The site centers on a leucine, carried on a helix of the target and facing the binder's own hydrophobic side chains. The target is a putative quinol monooxygenase from Vibrio, and the chain modelled may be one domain of it.

Target sequence: MSNINIIATLHTSAFSKESVRTAMKTVESLSRLEDGCIKYDLYEISEEFKGLPSTGGDFLVIETWKDQESLDRHAKSEHFLNLVSKFNEEELKITVQIINKLK

The binder is a nanobody, a single antibody domain.

Starting binder sequence: EVQLAESGGGLVEPGGSLRLSCAASGRVSGIAFRGWGRQAPGKQRELVATIFIGGETIYVDSVKGRFTISRDNAKNTVYLQMNSLKPEDTAVYYCNALYEIDPRTYGVSWGQGTQVTVSS

In silico complex, binder last:
Amino acid sequence: MSNINIIATLHTSAFSKESVRTAMKTVESLSRLEDGCIKYDLYEISEEFKGLPSTGGDFLVIETWKDQESLDRHAKSEHFLNLVSKFNEEELKITVQIINKLK
Amino acid sequence: EVQLAESGGGLVEPGGSLRLSCAASGRVSGIAFRGWGRQAPGKQRELVATIFIGGETIYVDSVKGRFTISRDNAKNTVYLQMNSLKPEDTAVYYCNALYEIDPRTYGVSWGQGTQVTVSS
């Protein structure tokens, strides 16, 4: 069985960024405790390269899950549901990519 | 876009029942889950109940056994049956939907809210 690797990019507004930062630190801590969570690491996307073409976003999570069952449990977890229930789509958008290591 | 419209709120005595409805319109095919949250005066909005696309349901502990979320997919409508209501259930109830705004990008839409008041 192959691990599932995910990049989640969080898009915030100027007014919601700090609230999202605080909420995501909680989600990071709780997600790391889930059975089947191999990696859940939160990053802030740097503005130091201003002027380069932008993919957008303010935060990024690099995730690795043991299997689909573990990822499905995460998507139904109280901490994930609490996160998405605190914000509307203008305050938080999440872009999700499933990635595979090239063979 | 997804638009959400709640109805069914009102004033009820302790121990009474109410049924809330939430109709969705617009791009409903991209919805991953629907649910209900509530906000009491002076409190933060809290989760109440969620129904996932596959039909599984999740409730916050304070409403388990009293509230039931259900759906009618033909009408793009979710319901919240609220039984054995308590004064602590007094809040503005909002429905929500997690939906795909753009390919692989998700956000939550919220309705405008419906007031539920439980008082003797």
């Amino acid at each position: 069985m192959s691990n599932i690797n995910i990049i989640a990019t969080l898009h915030t507004s100027a007014f919601s960024k700090e609230s999202v930062r605080t909420a995501m630190k909680t989600v990071e801590s709780l997600s790391r405790l889930e059975d089947g969570c191999i990696k859940y690491d939160l990053y802030e996307i740097s503005e130091e390269f201003k002027g380069l073409p932008s993919t957008g976003g303010d935060f990024l999570v690099i995730e690795t899950w043991k299997d689909q069952e573990s990822l499905d449990r995460h998507a139904k977890s109280e901490h994930f549901l609490n996160l998405v229930s605190k914000f509307n789509e203008e305050e938080l958008k999440i872009t999700v990519q499933i990635i595979n290591k090239l063979k | 876009e997804v638009q959400l419209a709640e109805s069914g709120g009102g004033l009820v005595e302790p121990g009474g029942s109410l049924r809330l409805s939430c109709a969705a319109s617009g791009r409903v095919s991209g919805i991953a889950f629907r649910g209900w949250g509530r906000q009491a005066p002076g409190k933060q909005r809290e989760l109440v109940a969620t129904i996932f696309i596959g039909g599984e349901t999740i409730y916050v502990d304070s409403v388990k056994g009293r509230f039931t979320i259900s759906r009618d997919n033909a009408k793009n409508t979710v319901y919240l049956q609220m039984n054995s209501l308590k004064p602590e259930d007094t809040a503005v109830y909002y429905c929500n939907a997690l939906y795909e705004i753009d390919p692989r990008t998700y956000g939550v839409s919220w309705g405008q809210g419906t007031q539920v008041t439980v008082s003797s």

Residues in both chains are numbered sequentially, so the nanobody numbers follow no antibody scheme. The leucine is the target's L81. In the starting model, four binder residues packed on it: F33 in CDR1, L47 in the framework, and F52 and I58 in CDR2. Around it the target offered F80 and V84 on the same helical stretch, with K76 toward one end. Beyond a loop containing E89 came a strand, K93 to V96. There the binder's CDR3 paired backbone to backbone, R104 with V96 and Y106 with I94. The site was therefore part greasy helix, part strand, with charged residues around both.

Structures and outcomes alike were computed, the outcomes being judged from the predicted interface; nothing here was measured.

## Trial 1: T105→I

Here T105→I was examined in CDR3, against the starting design. Predicted binding to the target was greatly diminished by it. T105 had packed on the target's K93 and T95 and hydrogen-bonded to T95. I105 kept only the packing on K93. Isoleucine's side chain cannot hydrogen-bond, so the lost bond to T95 probably accounted for much of the fall. The starting design remained the running best.

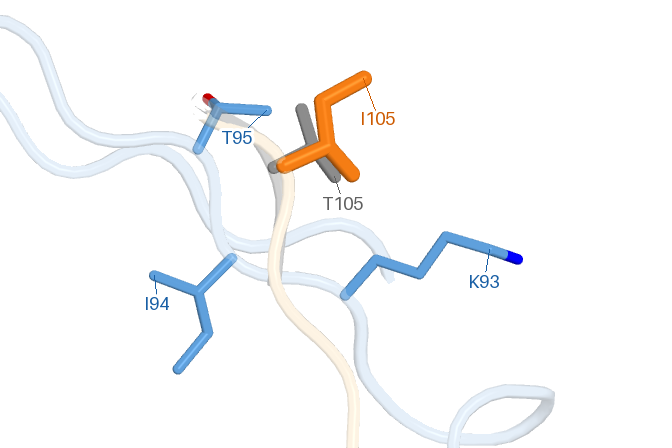
The T105→I replacement, old side chain in gray and new one in orange, with the target's K93, I94 and T95 in blue. Each close-up shows one of several predicted models, with close polar atoms joined by dashes; the discussion ignores those that don't recur across predictions.

## Trial 2: E56→D

In the E56→D variant, the predicted bond with the target was about as strong as in the running best. E56, in CDR2, had formed a salt bridge with the target's K76 and also packed against it. D56 kept the salt bridge but not the packing. Both side chains are acidic, which suggests that the retained charge pairing was enough to hold the result level. The running best was not changed.

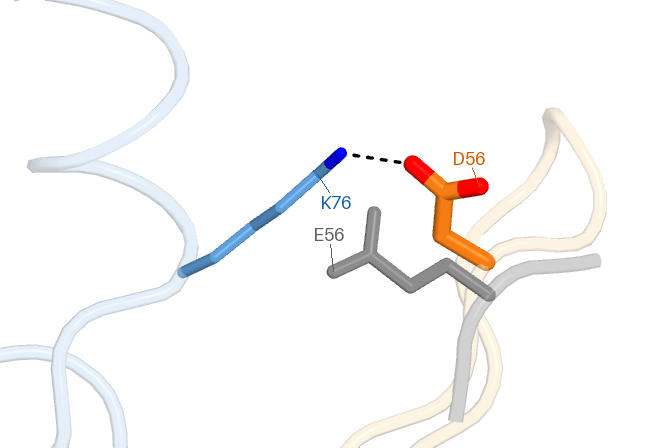
The E56→D replacement beside the target's K76.

## Trial 3: S109→Q

S109→Q left predicted binding to the target about unchanged. S109 sat near the end of CDR3, at the margin of the interface, only grazing the target's E89. Q109, though longer and still polar, made no firmer contact. With so little altered at the interface, a level result was unsurprising. The starting design stayed in place as the running best.

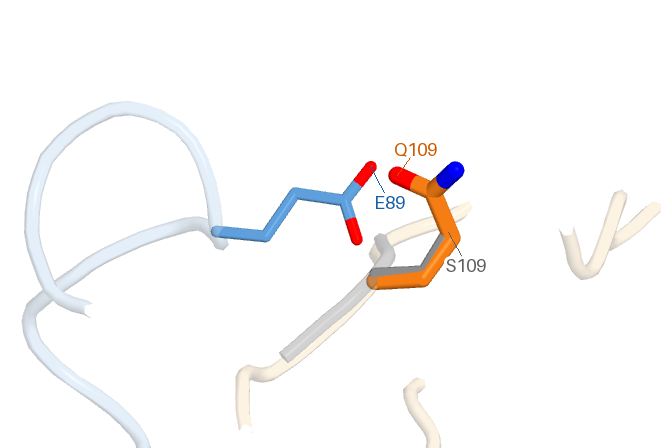
The S109→Q replacement beside the target's E89.

## Trial 4: L98→F

Once L98→F was in the sequence, predicted affinity was higher, by a plain margin. L98, at the start of CDR3, had made no steady contact with the target. F98 packed on F80 and V84, two hydrophobic residues of the target's helix. The likely reason is that the larger aromatic ring brought new hydrophobic contact to a position that had been idle. The replacement was kept, and the design carrying F98 became the running best.

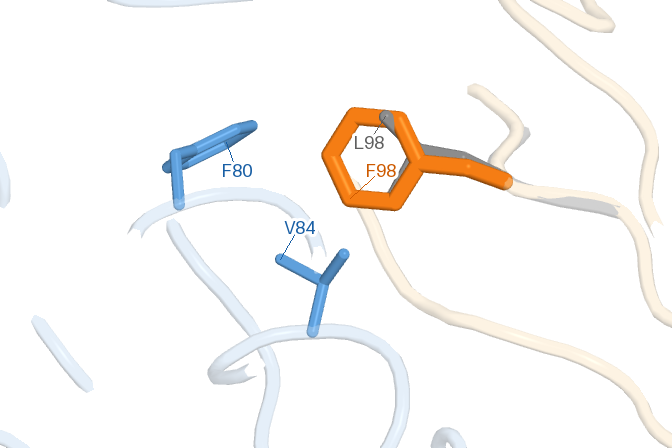
The L98→F replacement with the target's F80 and V84.

## Trial 5: I58→F

With I58→F engineered into this binder, the target was predicted to find it a tighter partner, again by a plain margin. I58, in CDR2, had packed on the target's K76 and L81. F58 still packed on L81 but exchanged K76 for E78. Elsewhere, the binder's F33 now also packed on F80, and its R45 side chain hydrogen-bonded to the backbone of S85. The larger aromatic side chain probably suited the greasy surface at L81, although the contacts gained at a distance may have contributed too. This replacement was kept alongside F98, and the pair formed the new running best.

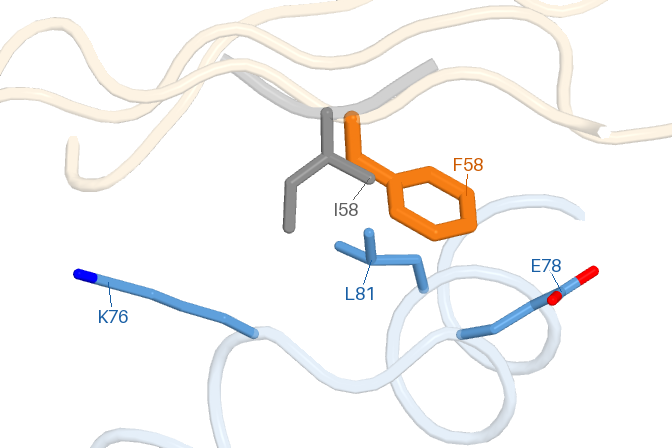
The I58→F replacement with the target's K76, E78 and L81.

## Trial 6: I101→T

Here I101→T was examined, in CDR3. Predicted binding to the target was more or less unaffected by it. I101 had packed on the target's K93, and T101 did the same. Threonine is smaller and more polar, yet it apparently offered enough surface to lie against the lysine side chain. The running best still carried I101.

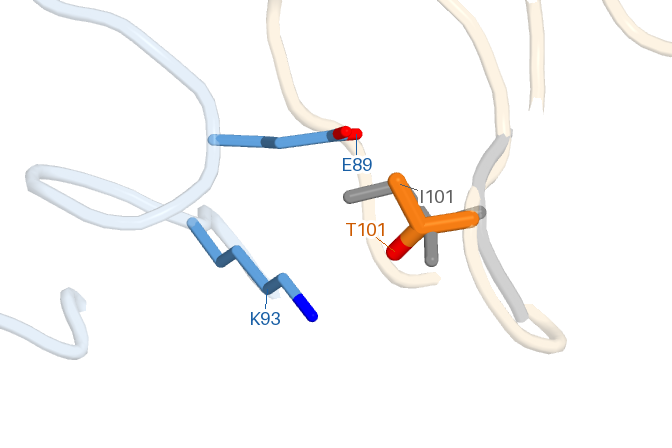
The I101→T replacement with the target's E89 and K93.

## Trial 7: V108→K

In the V108→K variant, the predicted bond with the target was weaker than in the running best. V108, late in CDR3, packed on the target's V84 and paired through its backbone with E89. K108 kept both contacts. The one loss was elsewhere: R45 no longer hydrogen-bonded to the backbone of S85. A charged lysine may be less at ease than valine against V84, but the contacts alone do not settle the matter. V108 was retained.

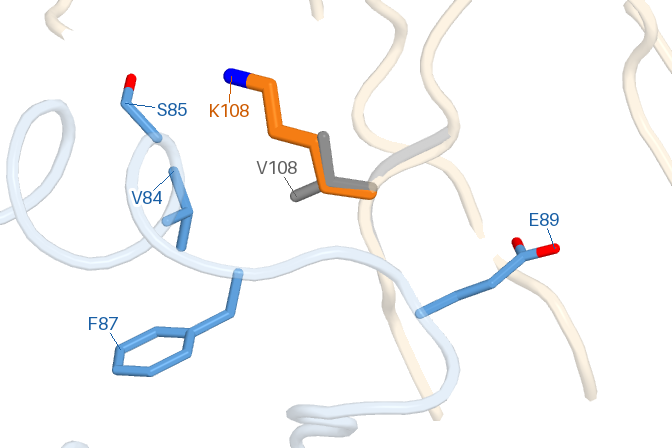
The V108→K replacement with the target's V84, S85, F87 and E89.

## Trial 8: T105→W

T105→W weakened predicted binding to the target, and by a large margin. In the running best, T105 packed on K93 and hydrogen-bonded to T95. W105 packed on both target residues, but the hydrogen bond was gone. So were F33's packing on F80 and the backbone pairing of R104 with V96. The bulk of tryptophan probably disturbed this stretch of CDR3, and its added packing did not compensate. The running best kept T105.

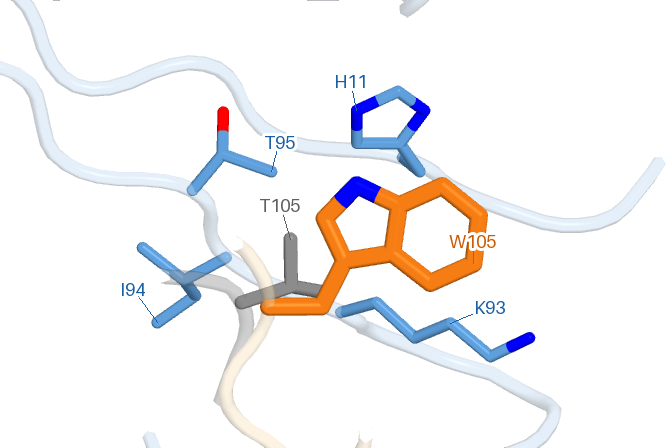
The T105→W replacement with the target's H11, K93, I94 and T95.

## Trial 9: Y99→P

Once Y99→P was in the sequence, predicted affinity was far lower. Y99, in CDR3, had packed on the target's E89 and hydrogen-bonded to it. P99 made no steady contact. Three other contacts disappeared: F33 on F80, I101 on K93, and R45 with the backbone of S85. New packing by Q44 on K86 and L47 on S85 did not make up for them. Proline has neither an aromatic ring nor a hydroxyl, so it probably could not replace tyrosine's hold on E89. Y99 remained in the running best.

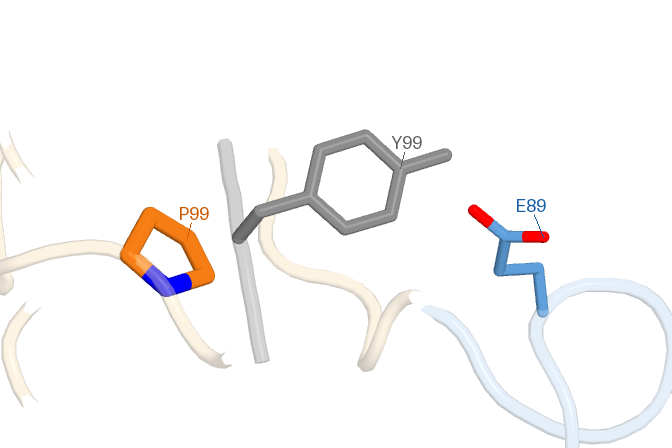
The Y99→P replacement beside the target's E89.

## Trial 10: T105→S

With T105→S engineered into this binder, the target was predicted to find it a looser partner, by a plain margin. S105 still packed on K93, but the hydrogen bond to T95 was absent, even though serine also has a hydroxyl. F33 lost its packing on F80, while L47 gained packing on S85. The missing bond to T95 was the likeliest local cause; why serine failed to form it is not clear from the contacts. T105 stayed.

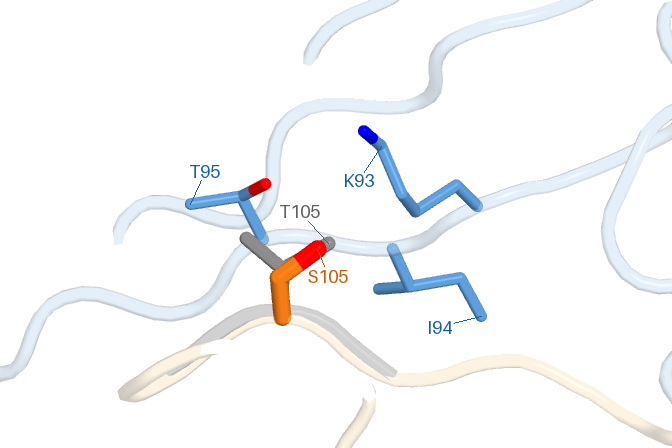
The T105→S replacement with the target's K93, I94 and T95.

## Trial 11: Y106→F

Here Y106→F was examined, within the part of CDR3 that pairs with the target's strand. Predicted binding to the target was about the same with it. Y106 had paired through its backbone with I94 and packed on V96, and F106 did both. The two side chains differ only by a hydroxyl, which had made no contact with the target in the model, so its removal probably cost little. The running best kept Y106.

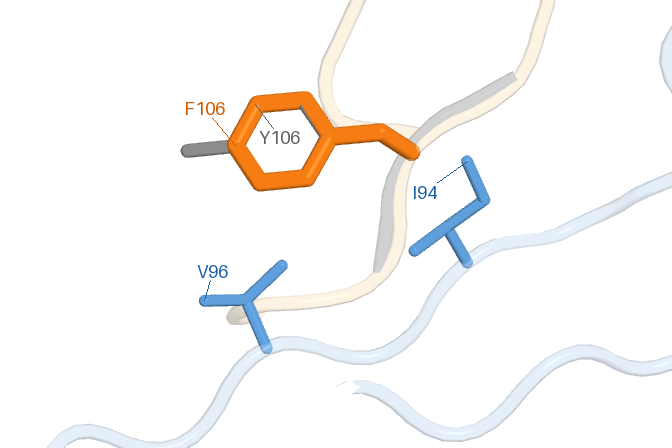
The Y106→F replacement with the target's I94 and V96.

## Trial 12: S109→R

In the S109→R variant, the predicted bond with the target was about as strong as in the running best. S109 had only brushed E89. R109 packed on that residue and formed a salt bridge with it, as the opposite charges would allow. The contacts do not explain why this visible gain brought no predicted benefit. S109 was left in the running best.

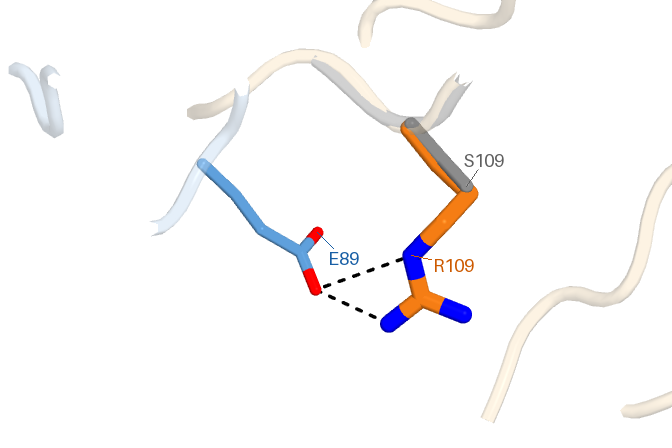
The S109→R replacement beside the target's E89.

## Trial 13: F52→V

F52→V weakened predicted binding to the target by a large margin. F52, in CDR2, had packed on K76 and L81; V52 made no steady contact with the target. F58 shifted its packing from E78 to K76, F33 lost F80, and R45 lost its bond to the backbone of S85. Valine is hydrophobic but much smaller, so it was probably too short to cover the surface that phenylalanine had covered. The running best retained F52.

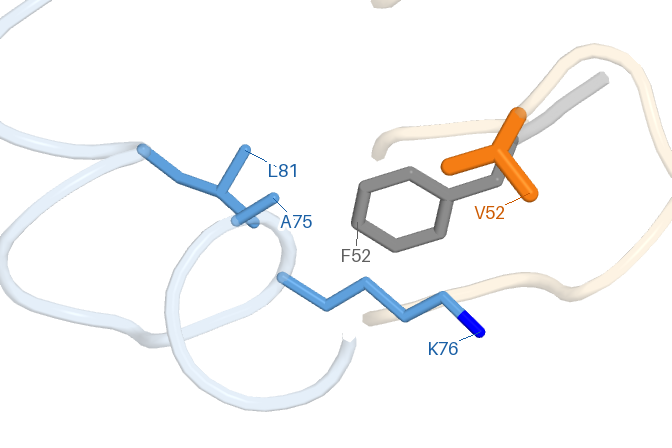
The F52→V replacement with the target's A75, K76 and L81.

## Trial 14: F52→D

Once F52→D was in the sequence, predicted affinity was lower, by a plain margin. D52 came only marginally near K76 and lost the packing on L81. F33 again lost F80 and R45 its bond to the backbone of S85, while L47 gained packing on S85. An acidic side chain might be expected to suit a lysine, but here it probably could not replace the aromatic packing. F52 was kept.

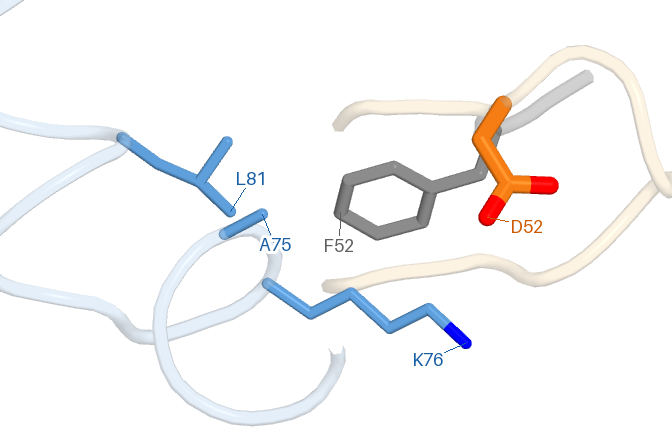
The F52→D replacement with the target's A75, K76 and L81.

## Trial 15: E56→S

With E56→S engineered into this binder, the target was predicted to find it a nearly unchanged partner. E56 had held K76 through a salt bridge; S56 held it through a hydrogen bond. A polar link to the lysine seemed to suffice, with or without a negative charge. The running best still carried E56.

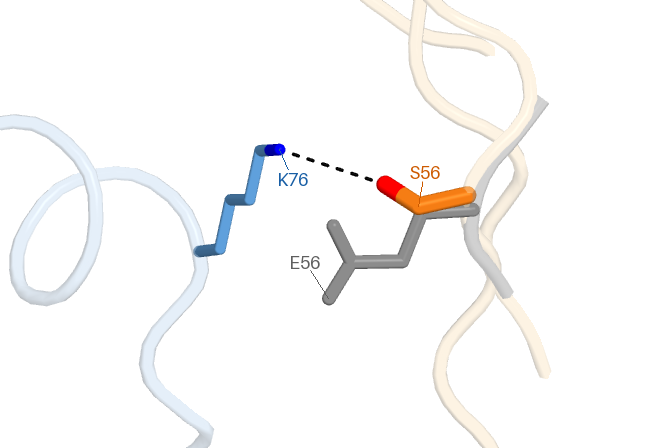
The E56→S replacement beside the target's K76.

## Trial 16: R104→N

Here R104→N was examined, in CDR3. Predicted binding to the target was essentially unaffected by it. R104 met V96 through its backbone, and N104 preserved that pairing. Because the contact did not depend on the side chain, exchanging one probably mattered little. R104 stayed in the running best.

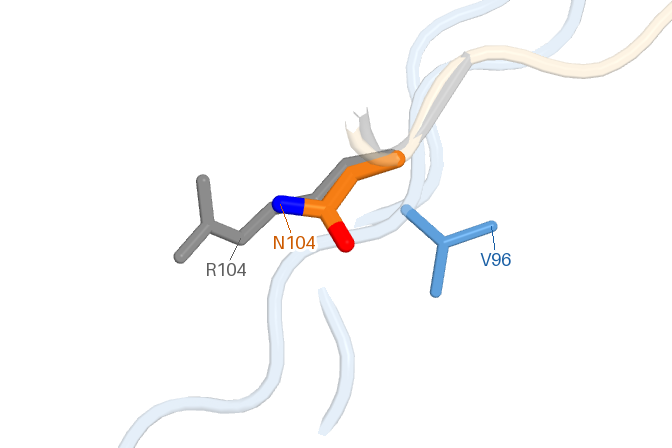
The R104→N replacement beside the target's V96.

## Trial 17: F58→A

In the F58→A variant, the predicted bond with the target was weaker than in the running best, by a plain margin. F58 had packed on E78 and L81; A58 made no steady contact. F33's packing on F80 and R45's bond to the backbone of S85 were lost as well. Alanine's small side chain probably left the surface around L81 uncovered. F58 was kept.

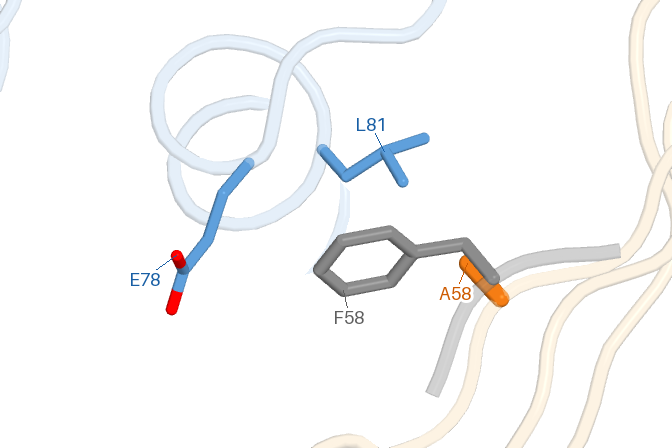
The F58→A replacement with the target's E78 and L81.

## Final design

The overall best was the starting nanobody with L98→F plus I58→F, predicted to be far better than the start.

Final binder sequence: EVQLAESGGGLVEPGGSLRLSCAASGRVSGIAFRGWGRQAPGKQRELVATIFIGGETFYVDSVKGRFTISRDNAKNTVYLQMNSLKPEDTAVYYCNAFYEIDPRTYGVSWGQGTQVTVSS

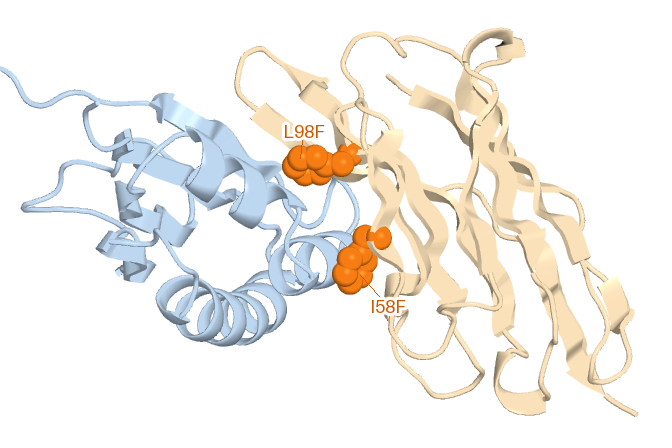
The whole final complex, with the target in pale blue, the binder in pale orange, and the side chains that differ from the start as orange spheres.

## What this target wants from a binder

The predictions favor large aromatic side chains over the helix. Phenylalanine at 52 and 58 covered the ground around L81, and phenylalanine at 98 reached F80 and V84. Small replacements at 52 or 58 were predicted to be costly, as was an acidic one at 52. Contacts elsewhere shifted in those trials too, so the whole effect cannot be assigned to one side chain.

At the strand, the predictions favor keeping T105, whose bond to T95 was missing from every weaker variant tried there. Backbone pairing with I94 and V96 tolerated the side-chain changes tested at 106 and 104. Y99 appears valuable for its hold on E89, and proline there is best avoided. Lysine at 108 was also unfavorable, for reasons less clear.

Other positions look freer. At 56, a polar side chain able to engage K76 was enough. At 101, either isoleucine or threonine served against K93. At 109, an added salt bridge to E89 brought no predicted gain, a reminder that one more contact is not always a better design.